The starting design is a 63-residue minibinder set against a PIN domain-containing protein from Micrococcales.

Target sequence: MHCIANCKLPSEVAVDTSFVIAALNQGEPHHQEAADFMTRLVDGQSLLIHNRLMEIEFVEVAFKLAVKERHGSKGWPAKRSDGRVRRRAGRLTSDMLSSWKEIKSTTPNLQIELAEVADEVPGIMRKWGLASYDAVHAASAIYGAGGSLVTFDAGFGSVPEKDLQVYIERSRVRSCRIRRGGRLNGP

Starting binder sequence: MNPKFLAKLAAKGKVILTLNGKEVPIESIKSSEDSPLEEVIFVYEGKEYTLKELKALAEELAQ

Folding the sequences together gives this model.
């Protein structure tokens, strides 16, 4: 378990959508901590591993943001089909993809297709209880990034440390550690 | 990095590193599972490179 505010910089690490969105979007609650760590990764030329699924998840985040902007939190998910919401989500998606493209153009990276880890996903879900999209990122980290993942989702703490090294923002370290420790009642 | 997994993908033509915005298709990977990333050998255009060497090559081509 690593806190991104004070950890040693990994030479390779997988990134998930929660971290990348936090780093790219000033409106995110922990934006500055994510942006600072992304800057360290870029400056240190760490190899970023990413699954194609993340770009699909950008669209889902864009819809959530567009609904929230227009209809408040109560509009989700019912208002996602609204024409104004769809147009705003399209612009937000384009902005996210452009910003991510800039990171990819300056930092070494390797994209993994969903199909390349798909056979591993059901086993990861059954073994550790991850949601399907989280299991894709876990598989990408395990098989593509030597088992290192930067995320803001404490749910990855359900994976044993020997299988997945989690890099996470300061406010979530305790929650992530509790999920991992709850499976290990060691002497 | 998991060299066994990535070597399998390289054999299918599925390992493409992007370095300084340039795509570098990797033909094969030579490393033990315990090797740090800096010691991993990538085969590109029939020649062996470390990641540092590939980064330097990508920088030259960007000029």
């Amino acid at each position: 378990m690593h806190c991104i505010a004070n950890c040693k910089l990994p030479s390779e690490v997988a990134v998930d959508t929660s971290f990348v969105i936090a780093a790219l979007n000033q409106g995110e609650p922990h934006h500055q901590e994510a942006a600072d760590f992304m800057t360290r990764l870029v400056d240190g030329q760490s190899l970023l591993i990413h699954n194609r699924l993340m770009e699909i998840e950008f669209v889902e985040v864009a819809f959530k943001l567009a609904v929230k902007e227009r209809h408040g939190s109560k509009g989700w998910p019912a208002k996602r089909s609204d024409g104004r919401v769809r147009r705003r989500a399209g612009r937000l998606t384009s902005d996210m993809l452009s910003s991510w493209k800039e990171i990819k153009s300056t930092t070494p990276n390797l994209q993994i297709e969903l199909a390349e880890v798909a056979d591993e996903v059901p086993g990861i879900m059954r073994k550790w209880g991850l949601a399907s999209y989280d299991a894709v990122h876990a598989a990408s980290a395990i098989y593509g990034a030597g088992g290192s993942l930067v995320t803001f989702d404490a749910g990855f703490g359900s994976v044993p440390e020997k299988d997945l090294q989690v890099y996470i923002e300061r406010s979530r370290v305790r929650s992530c550690r509790i999920r991992r420790g709850g499976r290990l009642n060691g002497p | 990095m998991n060299p066994k997994f990535l070597a399998k993908l390289a054999a299918k033509g599925k390992v493409i590193l992007t370095l300084n915005g340039k795509e570098v298709p990797i033909e094969s990977i030579k490393s033990s599972e315990d090797s740090p990333l800096e010691e991993v050998i990538f085969v590109y255009e029939g020649k062996e490179y470390t990641l540092k060497e590939l980064k330097a090559l990508a920088e030259e081509l960007a000029q």

The binder's first strand runs alongside a target strand, with Thr18 pairing backbone to backbone with target Asn109. On either side, binder Leu17 and Leu19 rest on target Leu110 and Pro108, while binder Gly21 bonds to the backbone of target Ser105. From the first helix, Phe5, Leu6 and Leu9 meet target Tyr143, Leu110 and Glu116, respectively. Binder Leu37, in a loop, lies against target Ser11, Glu12 and Leu47, and Lys55, in the second helix, reaches target Gln45 and Pro108.

All structures and binding effects here are computed from modelled interfaces, and none is measured. Each mutant is built on the current lead, initially the starting design, and compared with it. Mutations always refer to the binder.

## Mutant 1: Phe5Gly/Leu9Ile

The Phe5Gly/Leu9Ile change is predicted to hurt binding. In the lead, these first-helix residues cover target Tyr143 and Glu116, but the mutant cannot be placed on the target with confidence. Glycine removes the ring, and both glycine and isoleucine suit a helix less well than leucine does. Either mutation could be responsible, and neither is kept.

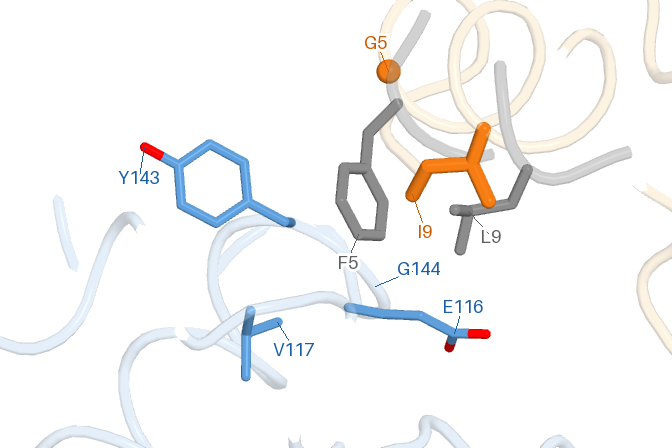
Phe5Gly/Leu9Ile laid onto the lead's pose near target Glu116, Val117 and Tyr143, with old side chains gray, new ones orange and target residues blue. These views use one predicted model apiece and draw its polar contacts as dashes; only those that persist from model to model count as bonds in the text.

## Mutant 2: Met1Tyr

The Met1Tyr substitution reduces predicted affinity for the target. Tyrosine preserves the terminal residue's backbone hydrogen bond to target Glu12 and also packs against it. Elsewhere, binder Phe5 gains target Gly144, but Leu6 leaves target Leu110 and Leu37 leaves target Ser11. The ring may shift the binder unfavorably, and Met1 stays.

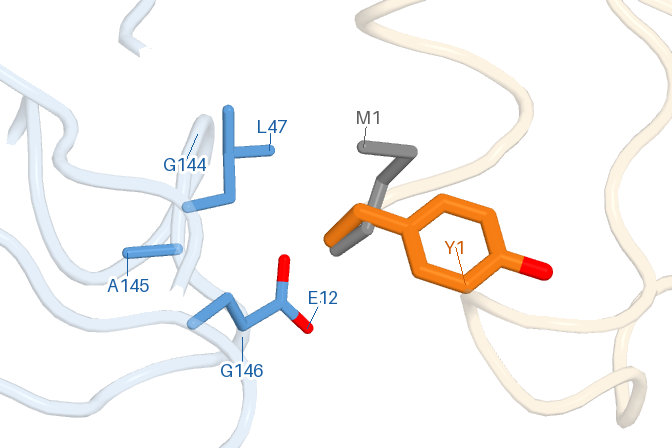
Met1Tyr beside target Glu12, Leu47 and Gly144.

## Mutant 3: Lys14Ile/Leu37Tyr

For Lys14Ile/Leu37Tyr, the predicted consequence is a large loss in binding. Lys14 only grazes target Glu116 in the lead, whereas Leu37 sits against target Ser11, Glu12 and Leu47. With a charge removed from one loop and a ring added to the other, no reliable pose emerges. This pair alone cannot apportion the blame, and it is dropped.

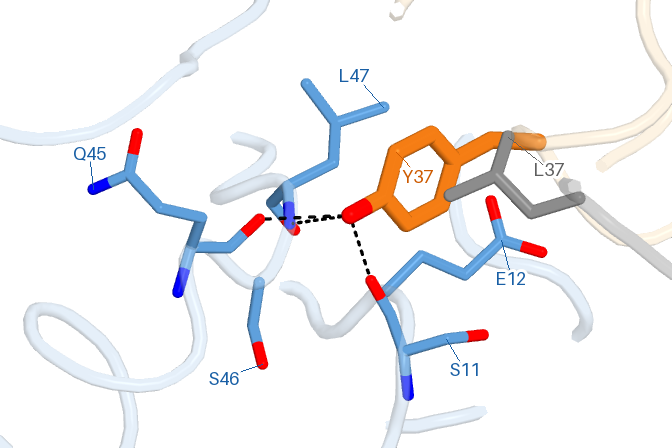
Leu37Tyr near target Ser11, Glu12 and Leu47.

## Mutant 4: Met1Gln/Leu37Trp

With Met1Gln/Leu37Trp, modelled binding suffers. The binding position becomes uncertain, so the new contacts cannot be read. Met1 bonds to target Glu12 through its backbone, which glutamine could also do, while tryptophan needs much more room than Leu37. Crowding is plausible but unproven with two mutations present. The lead stands.

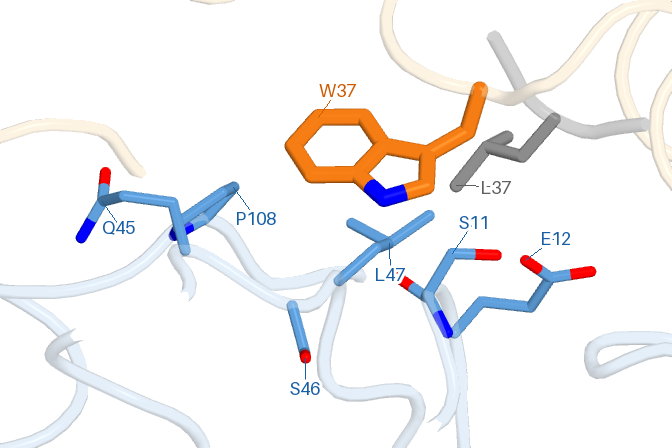
Leu37Trp with target Ser11, Glu12, Leu47 and Pro108.

## Mutant 5: Leu17Val

Carrying Leu17Val, the binder is expected to bind far more weakly than the current lead. Leu17 extends from the first strand onto target Leu110, and with valine the model finds no dependable arrangement. Valine generally suits strands, but it is a carbon shorter and probably lacks the reach for this hydrophobic contact. Leucine is retained.

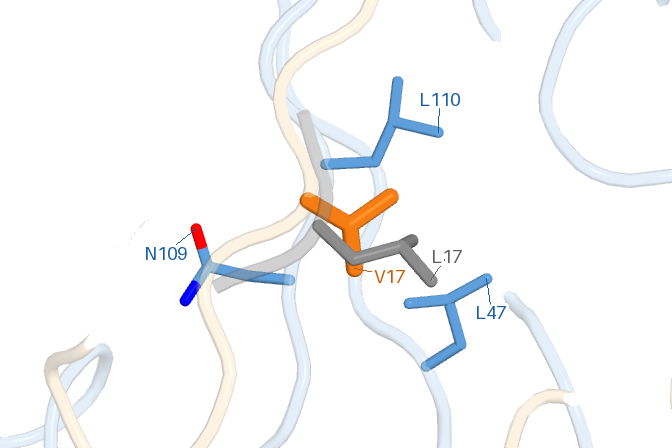
Leu17Val facing target Leu47, Asn109 and Leu110.

## Mutant 6: Lys55Ile

Lys55Ile is predicted to enhance affinity. The second helix gives up lysine's hydrogen bond to the backbone of target Gln45 but keeps its packing on target Pro108. Binder Asn2 gains a backbone bond with target Tyr143 and Phe5 reaches target Val117, although Leu6 loses target Leu110. A proline ring is largely nonpolar, so a hydrophobic neighbor plausibly suits it better than a flexible, charged one. This mutant becomes the current lead.

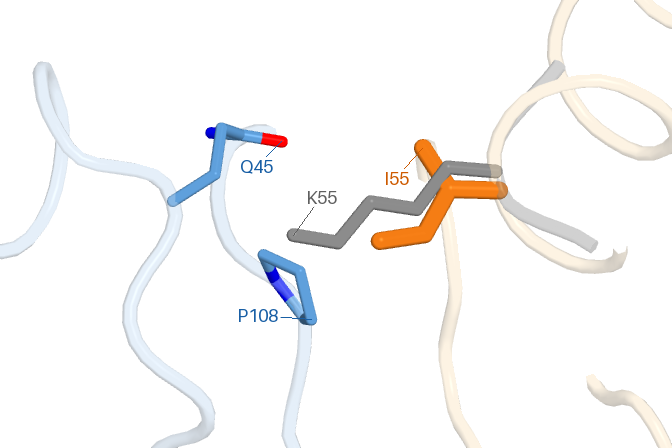
Lys55Ile next to target Gln45 and Pro108.

## Mutant 7: Phe5Tyr

The Phe5Tyr change hurts computed binding. Phenylalanine now packs on target Glu116, Val117 and Tyr143. Tyrosine keeps Tyr143 but exchanges the other packing for a hydrogen bond to the Glu116 backbone. A hydroxyl must shed water to make such a bond, and in this design the exchange apparently does not pay. Phe5 stays.

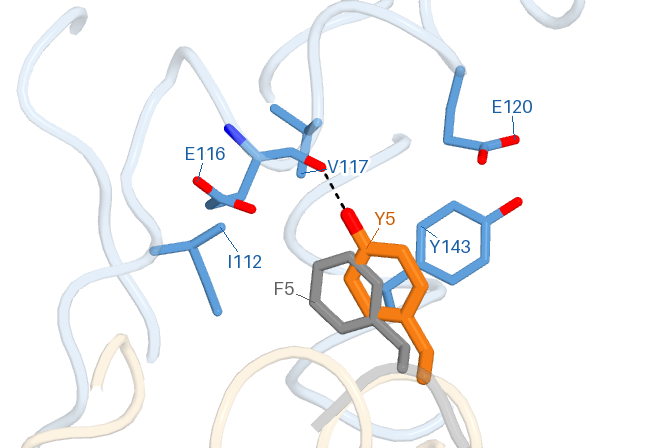
Phe5Tyr among target Ile112, Glu116, Val117 and Tyr143.

## Mutant 8: Leu37Tyr

The Leu37Tyr substitution sharply reduces predicted affinity. Leucine's fit against target Ser11, Glu12 and Leu47 gives way to a complex that cannot be modelled confidently. Tyrosine is therefore disruptive on its own and could account for mutant 3. Together with the tryptophan mutant, this suggests little room for a large ring. Leu37 is kept.

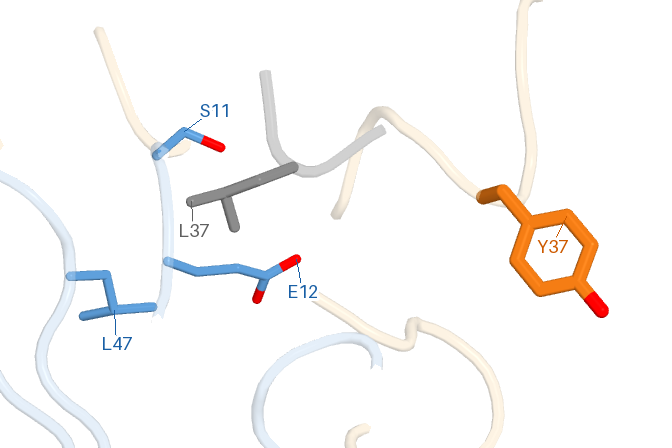
Leu37Tyr laid onto the lead's pose, with target Ser11, Glu12 and Leu47.

## Mutant 9: Lys14Arg

Lys14Arg brings a large predicted loss in binding. Where lysine scarcely meets target Glu116, arginine forms a salt bridge with it, but binder Lys12 loses its own bridge to that glutamate. The two positive groups may compete for one partner, though this swap hardly explains so large a drop. The mutation is discarded.

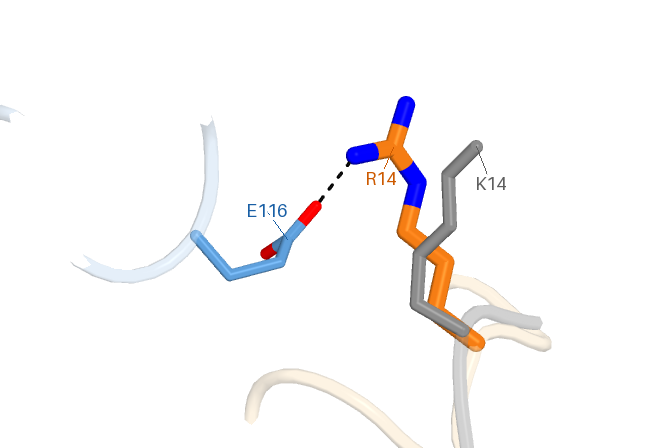
Lys14Arg and target Glu116.

## Mutant 10: Phe5Tyr/Leu19His

With Phe5Tyr/Leu19His, predicted binding suffers badly. No trustworthy pose remains to show what replaces Phe5's packing around target Tyr143 or Leu19's on target Pro108. Phe5Tyr alone costs less in this same lead, which suggests that a polar histidine beside the proline adds to the damage. Histidine is not tested separately, and neither mutation is carried forward.

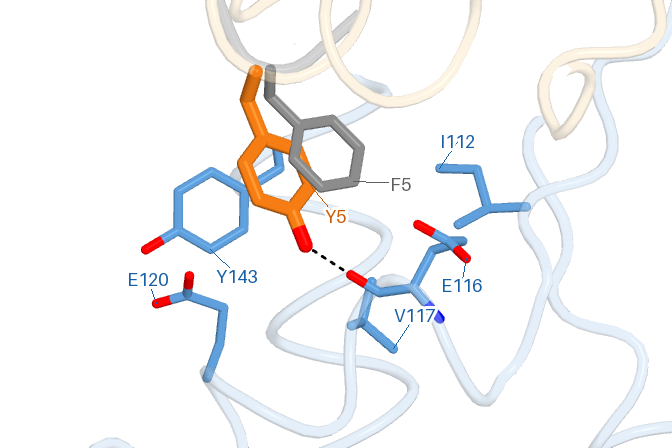
Phe5Tyr near target Glu116, Val117 and Tyr143.

## Mutant 11: Thr18Ser/Ser35Ala

Carrying Thr18Ser/Ser35Ala, the binder improves on the current lead in predicted binding. Ser18 maintains the backbone pairing with target Asn109 and adds a further hydrogen bond to it, perhaps because its hydroxyl turns more freely without threonine's methyl group. Loop position 35 makes no lasting target contact as either residue, but it could influence the binder's shape, so the credit cannot be divided. Both mutations enter the lead.

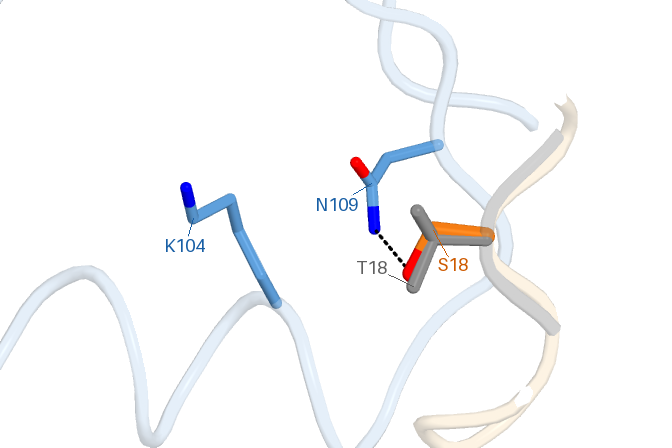
Thr18Ser beside target Lys104 and Asn109.

## Mutant 12: Leu51Tyr

Leu51Tyr comes out as affinity-enhancing in the model. Leucine, in the second helix, touches only target Leu47. Tyrosine keeps that contact, extends to target Pro108 and hydrogen-bonds to the backbone of target Gln45 and Leu47. It seems well matched to a patch offering nonpolar side chains for its ring and exposed backbone for its hydroxyl.

Elsewhere, binder Lys14 gains a salt bridge with target Glu113 and binder Glu38 a hydrogen bond to target Ser11, while Ser18 loses its extra bond to Asn109. This mutant is the new lead.

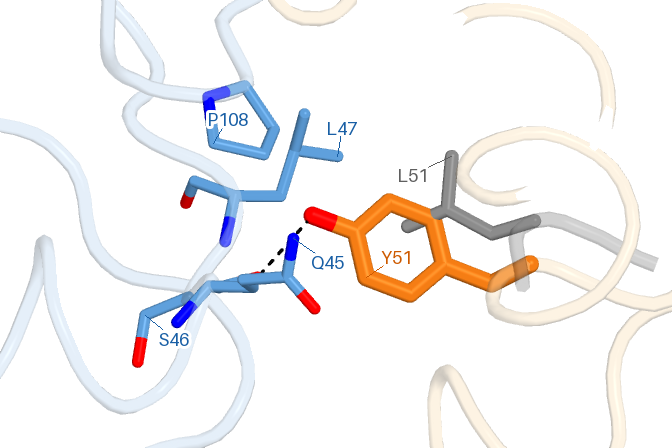
Leu51Tyr with target Gln45, Ser46, Leu47 and Pro108.

## Mutant 13: Phe5Ile

The Phe5Ile change is predicted to hurt binding severely. Isoleucine still touches target Tyr143 but loses Glu116 and Val117. Hydrophobicity alone appears insufficient here, as a short, branched side chain cannot span the surface that a flat ring covers. The lead keeps phenylalanine.

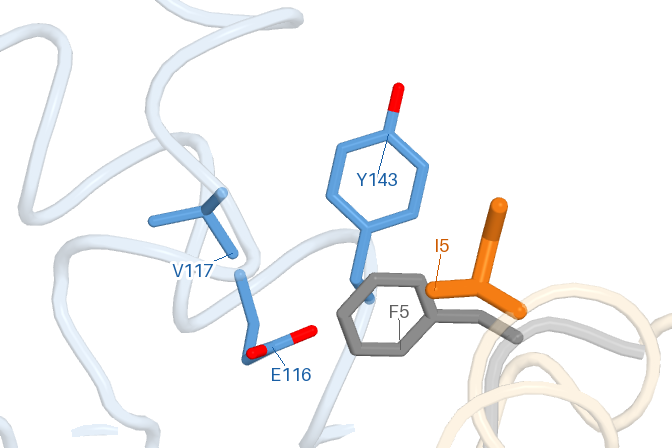
Phe5Ile facing target Glu116, Val117 and Tyr143.

## Mutant 14: Phe5Tyr

In the current lead, the Phe5Tyr substitution is roughly neutral for predicted affinity. As in mutant 7, tyrosine holds target Tyr143 and trades packing on Glu116 and Val117 for a bond to the Glu116 backbone. These contacts do not explain why the earlier penalty disappears, a reminder that a mutation's effect can depend on its background. With no gain, Phe5 remains.

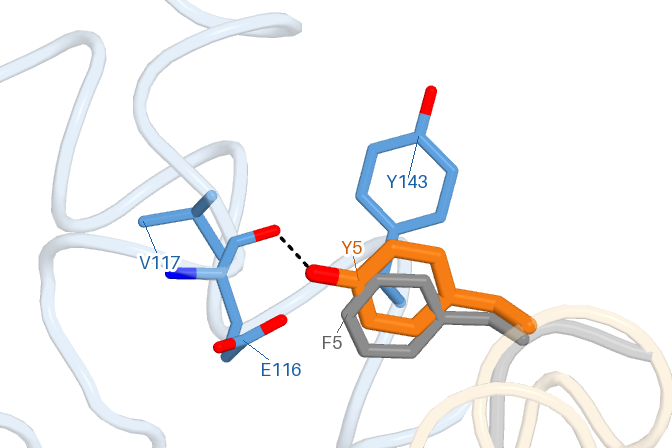
Phe5Tyr alongside target Glu116, Val117 and Tyr143.

## Mutant 15: Phe5Ala

For Phe5Ala, the computed consequence is a large loss in binding. Alanine retains contact with target Tyr143 but cannot reach Glu116 or Val117. Binder Leu9 now also meets Tyr143, without making up the difference. Since alanine favors helices, the missing ring is a likelier cause than a disturbed helix. The lead is unchanged.

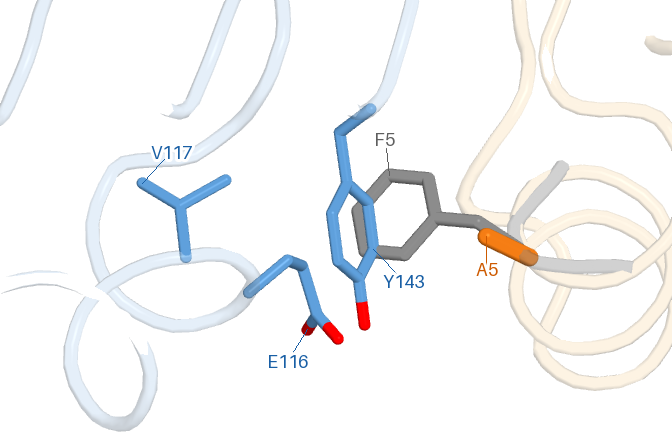
Phe5Ala opposite target Glu116, Val117 and Tyr143.

## Mutant 16: Leu17Ala

With Leu17Ala, expected binding falls steeply. Leucine's packing on target Leu110 dwindles to a faint brush with Asn109 and Leu110. This agrees with the valine result, and suggests that the strand needs a side chain long enough to fill the space beside Leu110. Leu17 stays.

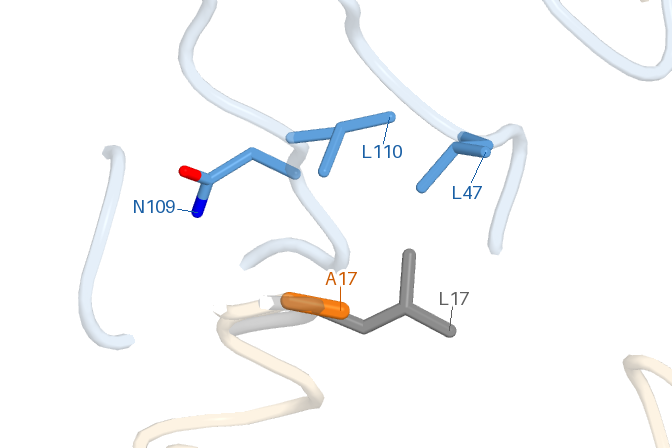
Leu17Ala near target Leu47, Asn109 and Leu110.

## Mutant 17: Ile55Leu

Carrying Ile55Leu, the binder is essentially unchanged in predicted binding. Leucine keeps target Pro108 and adds packing on target Gln45, while binder Tyr51 loses its bond to the backbone of target Leu47. These shifts may offset each other, and either nonpolar isomer appears to serve. Isoleucine is retained.

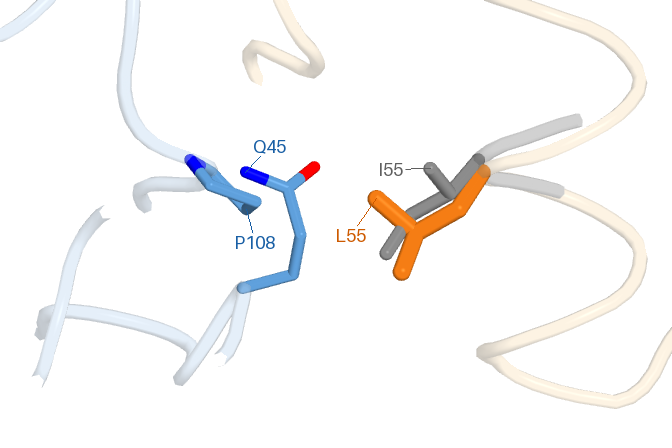
Ile55Leu by target Gln45 and Pro108.

## Mutant 18: Leu19Phe

Leu19Phe is predicted to lower affinity. The ring spreads beyond target Pro108 onto Thr106 and Thr107, and the backbone bond with target Ser105 passes from binder Gly21 to Asn20. Binder Lys14 also gains packing on target Glu116, and Ser18 a backbone bond to target Asn109. Despite the added contacts, the extra bulk may push the strand and its adjoining loop into a poorer fit. Leu19 is kept.

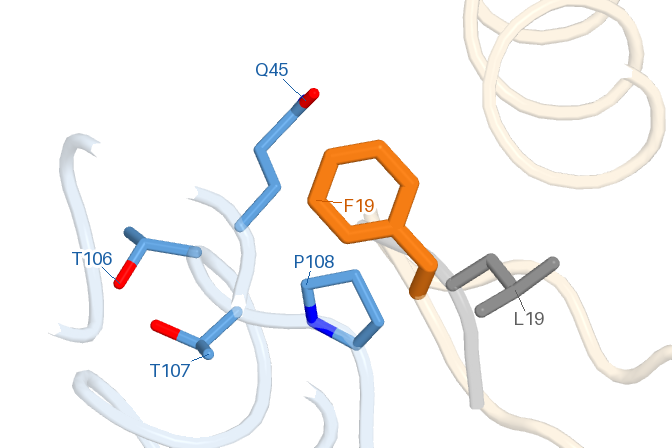
Leu19Phe with target Thr106, Thr107 and Pro108.

## The resulting design

The best design overall is mutant 12, which carries Thr18Ser/Ser35Ala/Leu51Tyr/Lys55Ile. It is predicted to bind far better than the starting design, and its interface is modelled with confidence.

Final binder sequence: MNPKFLAKLAAKGKVILSLNGKEVPIESIKSSEDAPLEEVIFVYEGKEYTYKELIALAEELAQ

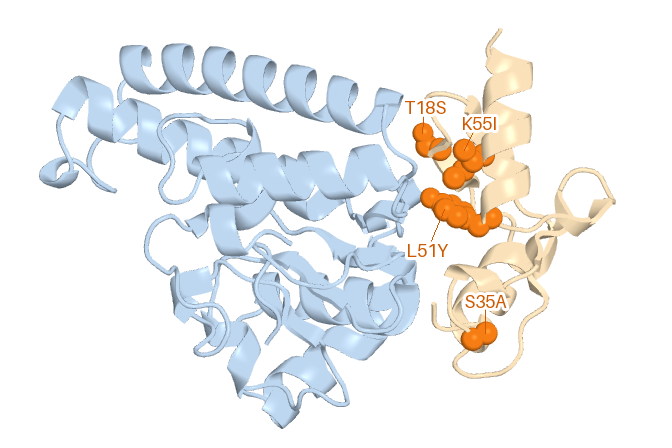
The whole final complex, with the target pale blue, the binder pale orange and the side chains that differ from the start as orange spheres.

## What this target wants

The predictions favor a binder strand paired with target Asn109 and flanked by leucines, Leu17 on target Leu110 and Leu19 on target Pro108. Serine at 18 is favored in company with alanine at 35. Position 5 calls for an aromatic ring against target Tyr143, with phenylalanine the more dependable choice and tyrosine tolerated in one background.

On the second helix, the models prefer tyrosine at 51, where it both packs and bonds to the target backbone, and isoleucine or leucine at 55 beside target Pro108. They also favor keeping Leu37 against target Leu47, and the lysines at 12 and 14 that pair with target Glu116 and Glu113.

The predictions argue against smaller side chains at 5 and 17, rings at 1, 19 and 37, and arginine at 14. An added contact is worth judging by what it displaces, since several mutants gain one and still lose predicted affinity.